The target was an OB domain-containing protein from Thermofilum.

Target sequence: MEIVLDAYLKVRVSEITLESIVSEGPNYYLVVSWKGLKLKTRKVCTVGFVESVSEGSRFTDVILGHEGALVLVRVWPDRSVHDSVAGISAGDAVKVLGTLRVFREQVYISPLVLRKVRPEYISEFVRRIEGDREAIFASLVERMPAGENTLKAGKSI

Starting binder sequence: KPKKLTPEAYEEIKKAIAKYLKREVRKGTGTVESFQRFIRKLAKKKNISIEAVTAVFQDFLDDDDYDKWDAAMRRLIRRLLAFMFLQ

Backbone model:
């Protein structure tokens, strides 16, 4: 069952891959498989440690790393919270909320929020990933007509 | 033309959201419709996109200040978050 979400889905950096992205018109959606659901979103929230910050003339690239995976965050000074990037350097723990883009087969996040967090928040965030997905699932079950049970049973593989 | 979400605008929006939520809990009037109306008004007032205001609201729910909220506030926040995902 595929569910299209309209908020910033908390995801691990490792879940953001080109293979998990589908394009629909001008938009790119991440599809995350979770407990028999396919959660589909163009809006993501993730965390990681800054691997590098590369300032260019048109944008600044921030590479975030977590659990051995990397994601590109591309900050456009005329569109997003570029000013917050001035205080971010390698080794910082950061949180990003933004939309997914693809350019020349590279996935990146176009951020609306990019800010430093306590390093301890990174592990808390992983727990909050599950909490949000459980809340989404519970809300879907509540909206379902009486008699269907496929979401409650999950996928049996 | 919506303005950029600067650090200063981010903090102003957080404060406005916190004040709104506290008022709705106190009055017992926190509804999804009231919240959607508040977000639209705040975006227009600050000349910030609805998408950016919504991002700040979601980030606010995850903020380190979460422990400062009482149980009624946390219940309202969880209800609004679930709605935001599934609208």
């Amino acid at each position: 069952m595929e569910i299209v979400l309209d908020a910033y889905l908390k995801v691990r950096v490792s879940e953001i891959t080109l293979e998990s992205i589908v394009s629909e018109g001008p938009n790119y959606y991440l599809v995350v498989s979770w407990k028999g659901l396919k959660l589909k979103t163009r809006k993501v929230c993730t965390v990681g440690f800054v691997e590098s910050v590369s300032e260019g003339s048109r944008f600044t690239d921030v590479i975030l790393g977590h659990e051995g995976a990397l994601v590109l965050v591309r900050v456009w000074p005329d569109r997003s919270v570029h000013d917050s990037v001035a205080g971010i350097s390698a080794g910082d723990a950061v949180k990003v909320l933004g939309t997914l883009r693809v350019f020349r087969e590279q996935v990146y996040i176009s951020p609306l929020v990019l800010r430093k967090v306590r390093p301890e928040y990174i592990s808390e965030f992983v727990r909050r990933i599950e909490g949000d997905r459980e809340a989404i699932f519970a809300s879907l079950v509540e909206r379902m007509p009486a008699g269907e049970n496929t979401l409650k049973a999950g996928k049996s593989i | 033309k919506p303005k950029k979400l600067t650090p200063e605008a981010y903090e102003e929006i957080k404060k406005a959201i916190a004040k709104y939520l506290k008022r709705e809990v106190r009055k017992g009037t926190g509804t999804v419709e009231s919240f959607q109306r508040f977000i639209r008004k705040l975006a227009k007032k600050k000349n910030i996109s609805i998408e950016a205001v919504t991002a700040v609201f979601q980030d606010f729910l995850d903020d380190d200040d979460y422990d400062k909220w009482d149980a009624a506030m946390r219940r309202l926040i969880r209800r609004l978050l679930a709605f935001m995902f599934l609208q």

All structures and binding changes here were predicted by a computational model, and none was measured.

Introducing K4L, F85V and L86M was predicted to lower binding, so the starting design remained the reference, the best design so far. In the binder's fourth helix, Phe85 had lain against target Leu5, Ala7, Tyr8, Leu9 and Ile136, whereas the smaller valine reached only Leu5 and Ala7. Met86 lost leucine's packing against target Ser139 and Leu140, and Leu4 traded a hydrogen bond to the target's Pro77 backbone for contact with Asp78 and Arg79. Reduced hydrophobic burial may explain the loss.

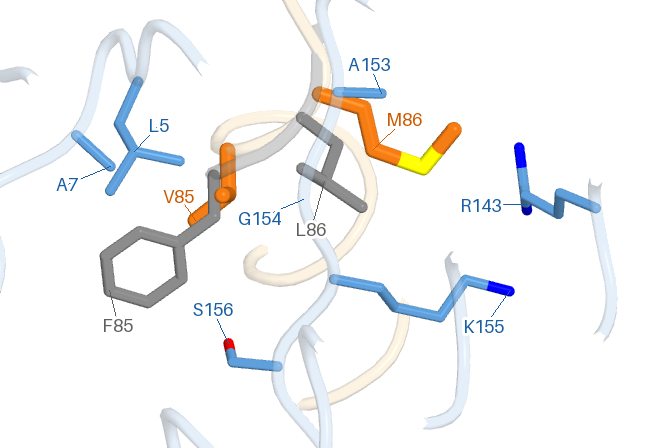
F85V and L86M near target Leu5, Ala7 and Arg143, with old side chains gray, new ones orange and target residues blue. These views use one predicted model apiece and draw its polar contacts as dashes; some don't hold up in repeat predictions, and the text doesn't count them.

The binding outlook for E51Q was likely neutral. Glu51, in the binder's third helix, had rested against target Leu112, and the uncharged glutamine only grazed Leu112 and Tyr8. The change was not kept.

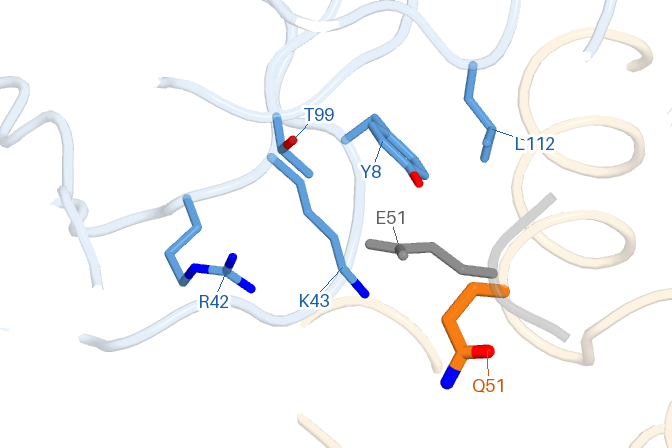
E51Q with target Tyr8, Arg42, Lys43 and Leu112.

Compared with the reference, Y66M produced tighter predicted binding and was carried forward. Neither side chain at this binder loop position made lasting contact with the target. Binder Asp62 gained a hydrogen bond to target Tyr121, so the benefit may have been indirect.

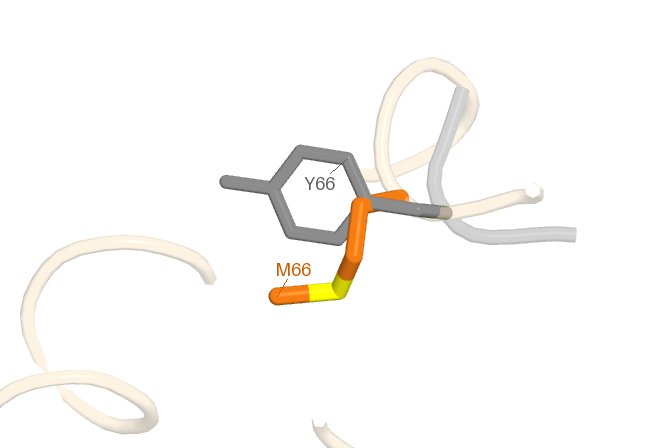
Y66M, with no target residue close enough to draw.

P7E, A55V and F85Y were assessed together, and the verdict was a predicted gain. Glu7, in the binder's first helix, hydrogen-bonded to target His82, where proline had only brushed Val81. Val55, in the third helix, extended alanine's contacts with target Tyr8 and Leu112 to the hydrophobic Val81, Leu97 and Val113. Tyr85 preserved the ring's packing and added hydrogen bonds to target Asp132 and the Tyr8 backbone, both suitable partners for a hydroxyl.

Binder Glu51 also switched its salt bridge from target Arg42 to Lys43 and hydrogen-bonded to Tyr8, while binder Asp62 lost its recently gained bond. No single change could be credited, and all three entered the reference.

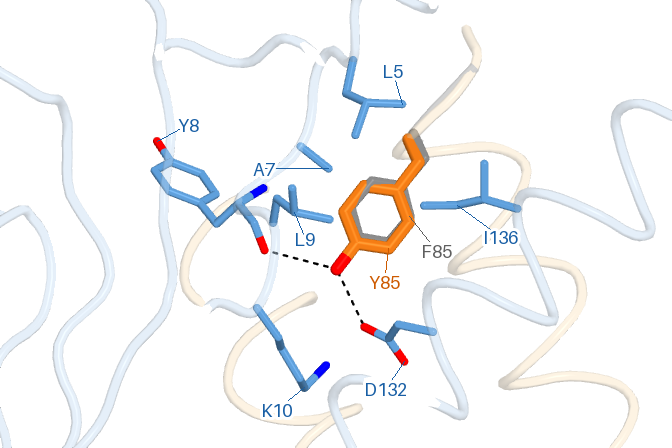
F85Y among target Leu5, Tyr8, Leu9, Asp132 and Ile136.

For this binder, D62N, A71P and A82L were together modelled as binding-neutral. Asn62 replaced a salt bridge to target Lys10 with a hydrogen bond. In the fourth helix, Leu82 packed more fully than alanine against target Ala135, Ile136 and Ser139, and position 71 stayed off the interface. Gains and losses may have cancelled, and the reference stood.

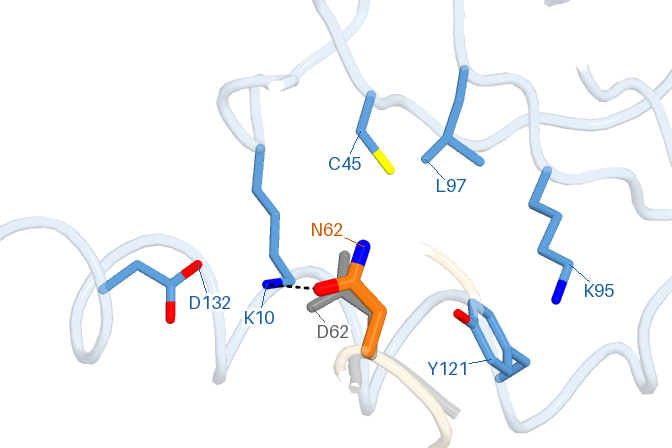
D62N with target Lys10, Lys95, Tyr121 and Asp132.

With E51D, Q58R and L86I, the binder was expected to bind far less tightly. The variant could not be placed reliably, so its contacts were unknown. In the reference, binder Gln58 hydrogen-bonded to the target's Tyr8 backbone, and binder Leu86 lay along target Ser139, Leu140 and Arg143. A long, charged arginine, a differently branched isoleucine or the shorter acid at 51 could each have disturbed the fit.

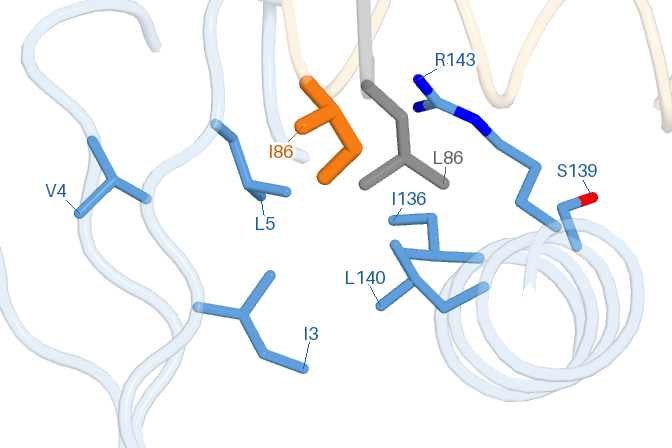
L86I beside target Ile136, Ser139, Leu140 and Arg143.

Introducing Y20F was predicted to leave binding intact. This first-helix position had no stable contact with the target, with or without its hydroxyl, and the reference kept tyrosine.

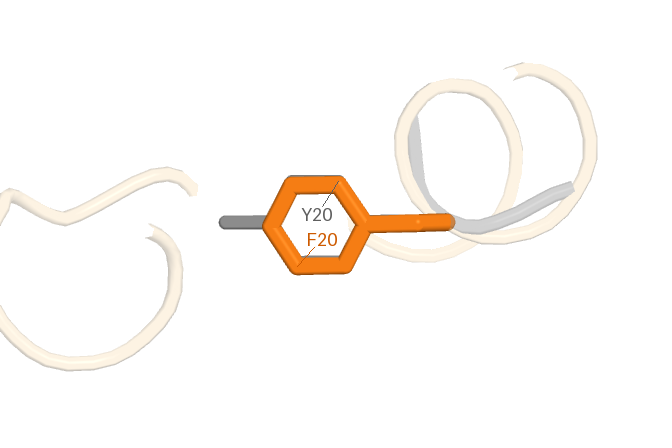
Y20F, with no target residue near enough to show.

For Q58Y, D59S and Y85H, the computed outlook was strongly negative, and no dependable bound arrangement emerged. Binder Asp59, in the third helix, had formed salt bridges with target Lys95 and Arg115, which a neutral serine could not replace. The variant also altered binder Gln58 and Tyr85, both partners of the target's Tyr8 backbone, so the cause remained unresolved.

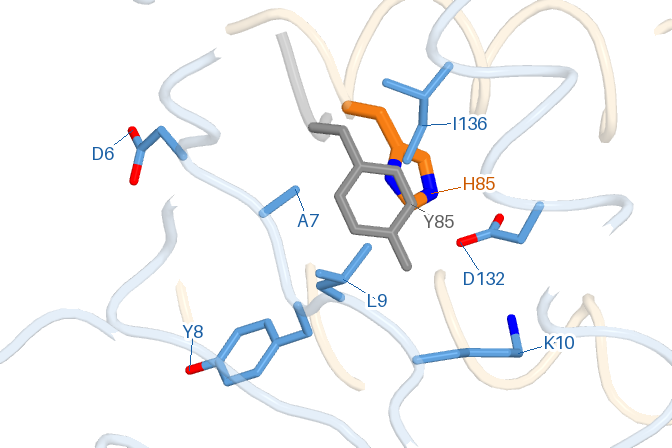
Y85H with target Tyr8, Leu9, Asp132 and Ile136.

Relative to the reference, V55I, D59R and D63N produced much looser predicted binding. Arg59 gave up the salt bridges and put a positive charge beside target Arg115, a plausible source of repulsion. Ile55, although larger than valine, contacted only target Tyr8 and Leu112. In the loop after the third helix, Asn63 lost the hydrogen bond that the binder's backbone had made to target Arg128.

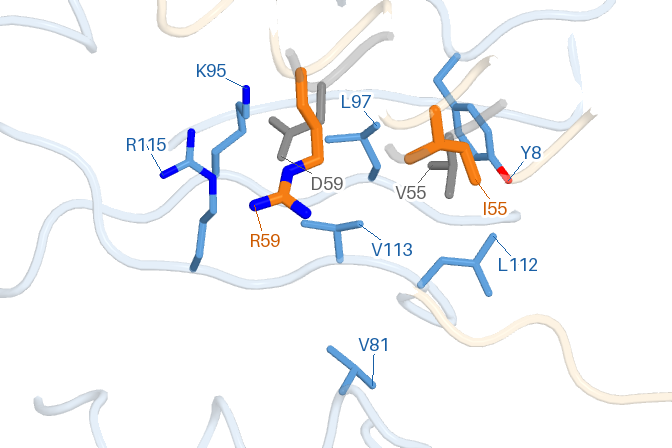
V55I and D59R facing target Tyr8, Lys95, Leu97, Leu112 and Arg115.

The verdict on E51D, R78N and M84Q was a large predicted loss. Asp51 retained the bonds to target Tyr8 and Lys43, and binder Arg78 and Met84, in the fourth helix, had only skimmed the target, so the local contacts explained little. Elsewhere, binder Glu7 lost its bond to target His82, and binder Ala52 and Val55 came away from target Val81, suggesting a wider shift.

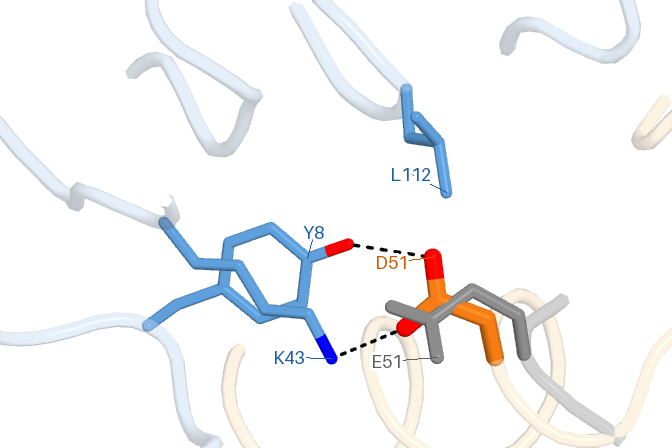
E51D with target Tyr8, Lys43 and Leu112.

For this binder, K3N, V55W and Y85M were computed to hinder binding severely, leaving no trustworthy model of the complex. Tryptophan may have been too bulky for the patch that valine occupied, and methionine lacked the ring and hydroxyl of binder Tyr85. Binder Lys3 had made only glancing contact with target Ser80 and Val81.

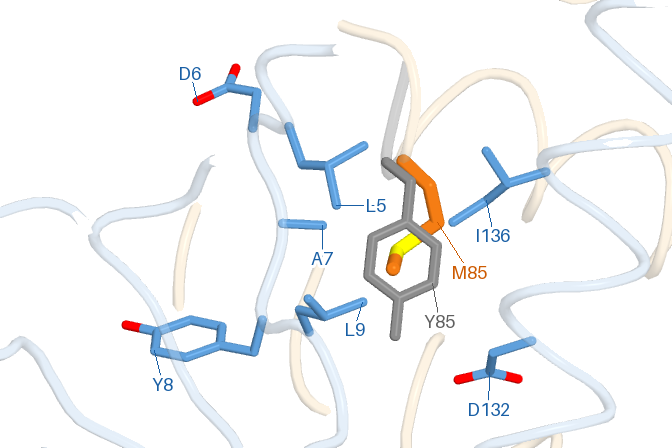
Y85M among target Leu5, Tyr8, Asp132 and Ile136.

With K4N, Q58V and Y85W, the binder was expected to bind much less tightly, and its placement was uncertain. The changes removed the charge that paired binder Lys4 with target Asp83, the amide of binder Gln58 and the hydroxyl of binder Tyr85. Any of these losses, or tryptophan's bulk, could have contributed.

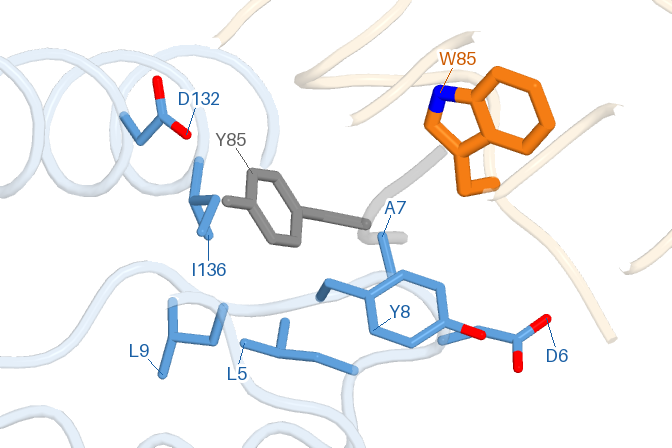
Y85W laid onto the reference's pose, with target Leu5, Tyr8, Asp132 and Ile136.

Against the reference, V55F produced far looser modelled binding. Phe55 still touched target Leu97, Leu112 and Val113 but lost Tyr8 and Val81. Nearby, binder Glu51 lost its hydrogen bond to target Tyr8, and binder Gln58 parted from target Leu97. As a lone change, this suggested that a large ring at 55 kept the third helix from seating closely.

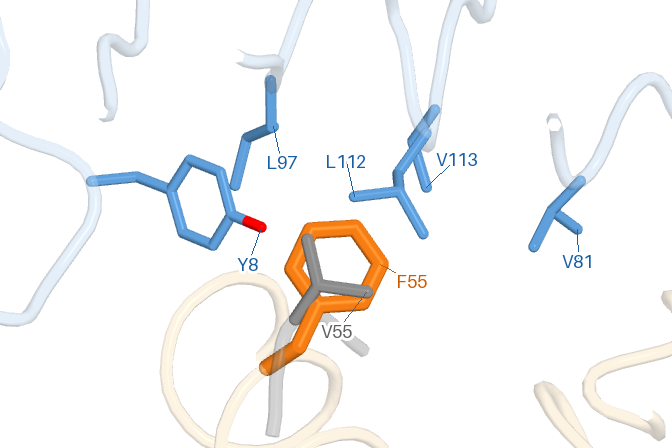
V55F with target Tyr8, Val81, Leu97, Leu112 and Val113.

K3Y received a computed verdict of neutral. In the binder's N-terminal loop, tyrosine lay against target Arg79, Ser80, Val81 and Leu112, where lysine had hardly made contact. The added packing brought no evident benefit, and the change was not adopted.

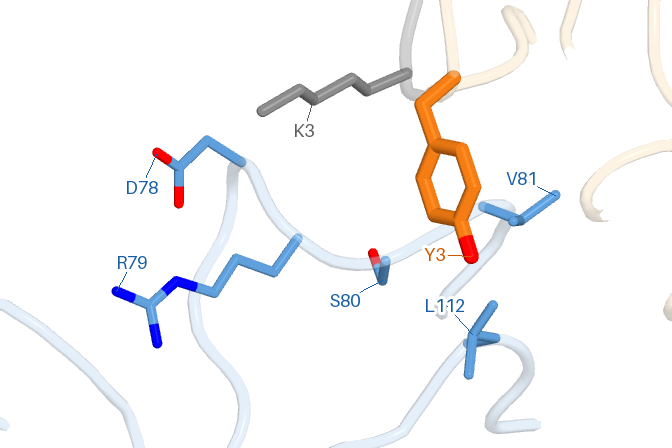
K3Y beside target Arg79, Ser80, Val81 and Leu112.

For this binder, D62E was predicted to hinder binding. The longer acid, at the end of the third helix, kept the salt bridge to target Lys10 and added one to Lys95. However, binder Lys4, Leu5 and Glu7 lost their respective bonds to target Asp83, Val81 and His82. Those distant losses may have outweighed the local gain.

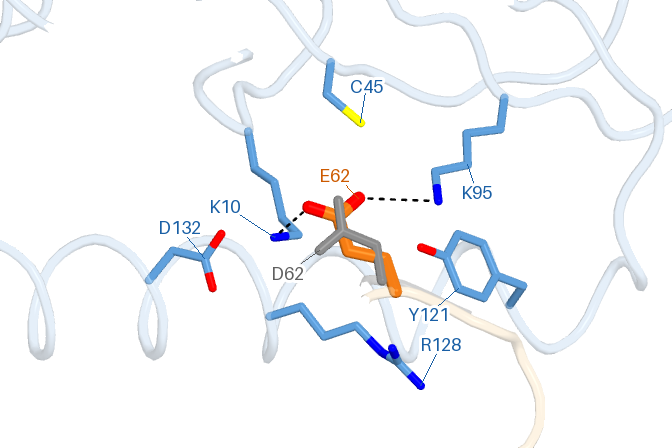
D62E with target Lys10, Lys95, Tyr121 and Arg128.

The best design overall carried P7E, A55V, Y66M and F85Y. It had a confidently modelled interface and was predicted to bind better than the starting binder.

Final binder sequence: KPKKLTEEAYEEIKKAIAKYLKREVRKGTGTVESFQRFIRKLAKKKNISIEAVTVVFQDFLDDDDMDKWDAAMRRLIRRLLAFMYLQ

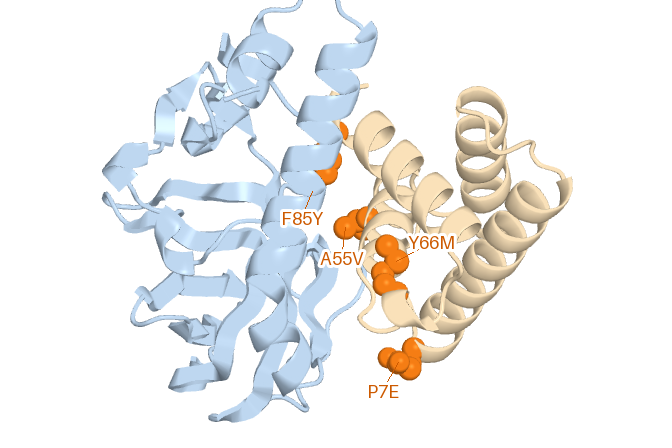
The final complex, with the target pale blue, the binder pale orange and the side chains that differ from the start as orange spheres.

The predictions favored an interface carried by the binder's third and fourth helices. Position 55 suited a compact hydrophobic side chain, valine, against target Tyr8, Val81, Leu97, Leu112 and Val113. Around it, binder Glu51, Asp59 and Asp62 supplied negative charge for target Lys43, Lys95, Arg115 and Lys10, while binder Gln58 bonded to the target's Tyr8 backbone. Position 85 suited tyrosine, which combined ring packing with hydrogen bonds, and leucine at 86 covered target Ser139, Leu140 and Arg143. Binder Lys4, Leu5 and Glu7 held the target's Val81 to Asp83 loop, and binder Met66 helped without steady contact.

The clearest things to avoid were a bulky ring at 55 and a longer acid at 62. Variants that removed the acid at 59, shortened it at 51, or replaced binder Gln58, Tyr85 or Leu86 also fared poorly in the predictions, though those changes were only tried in combination with others.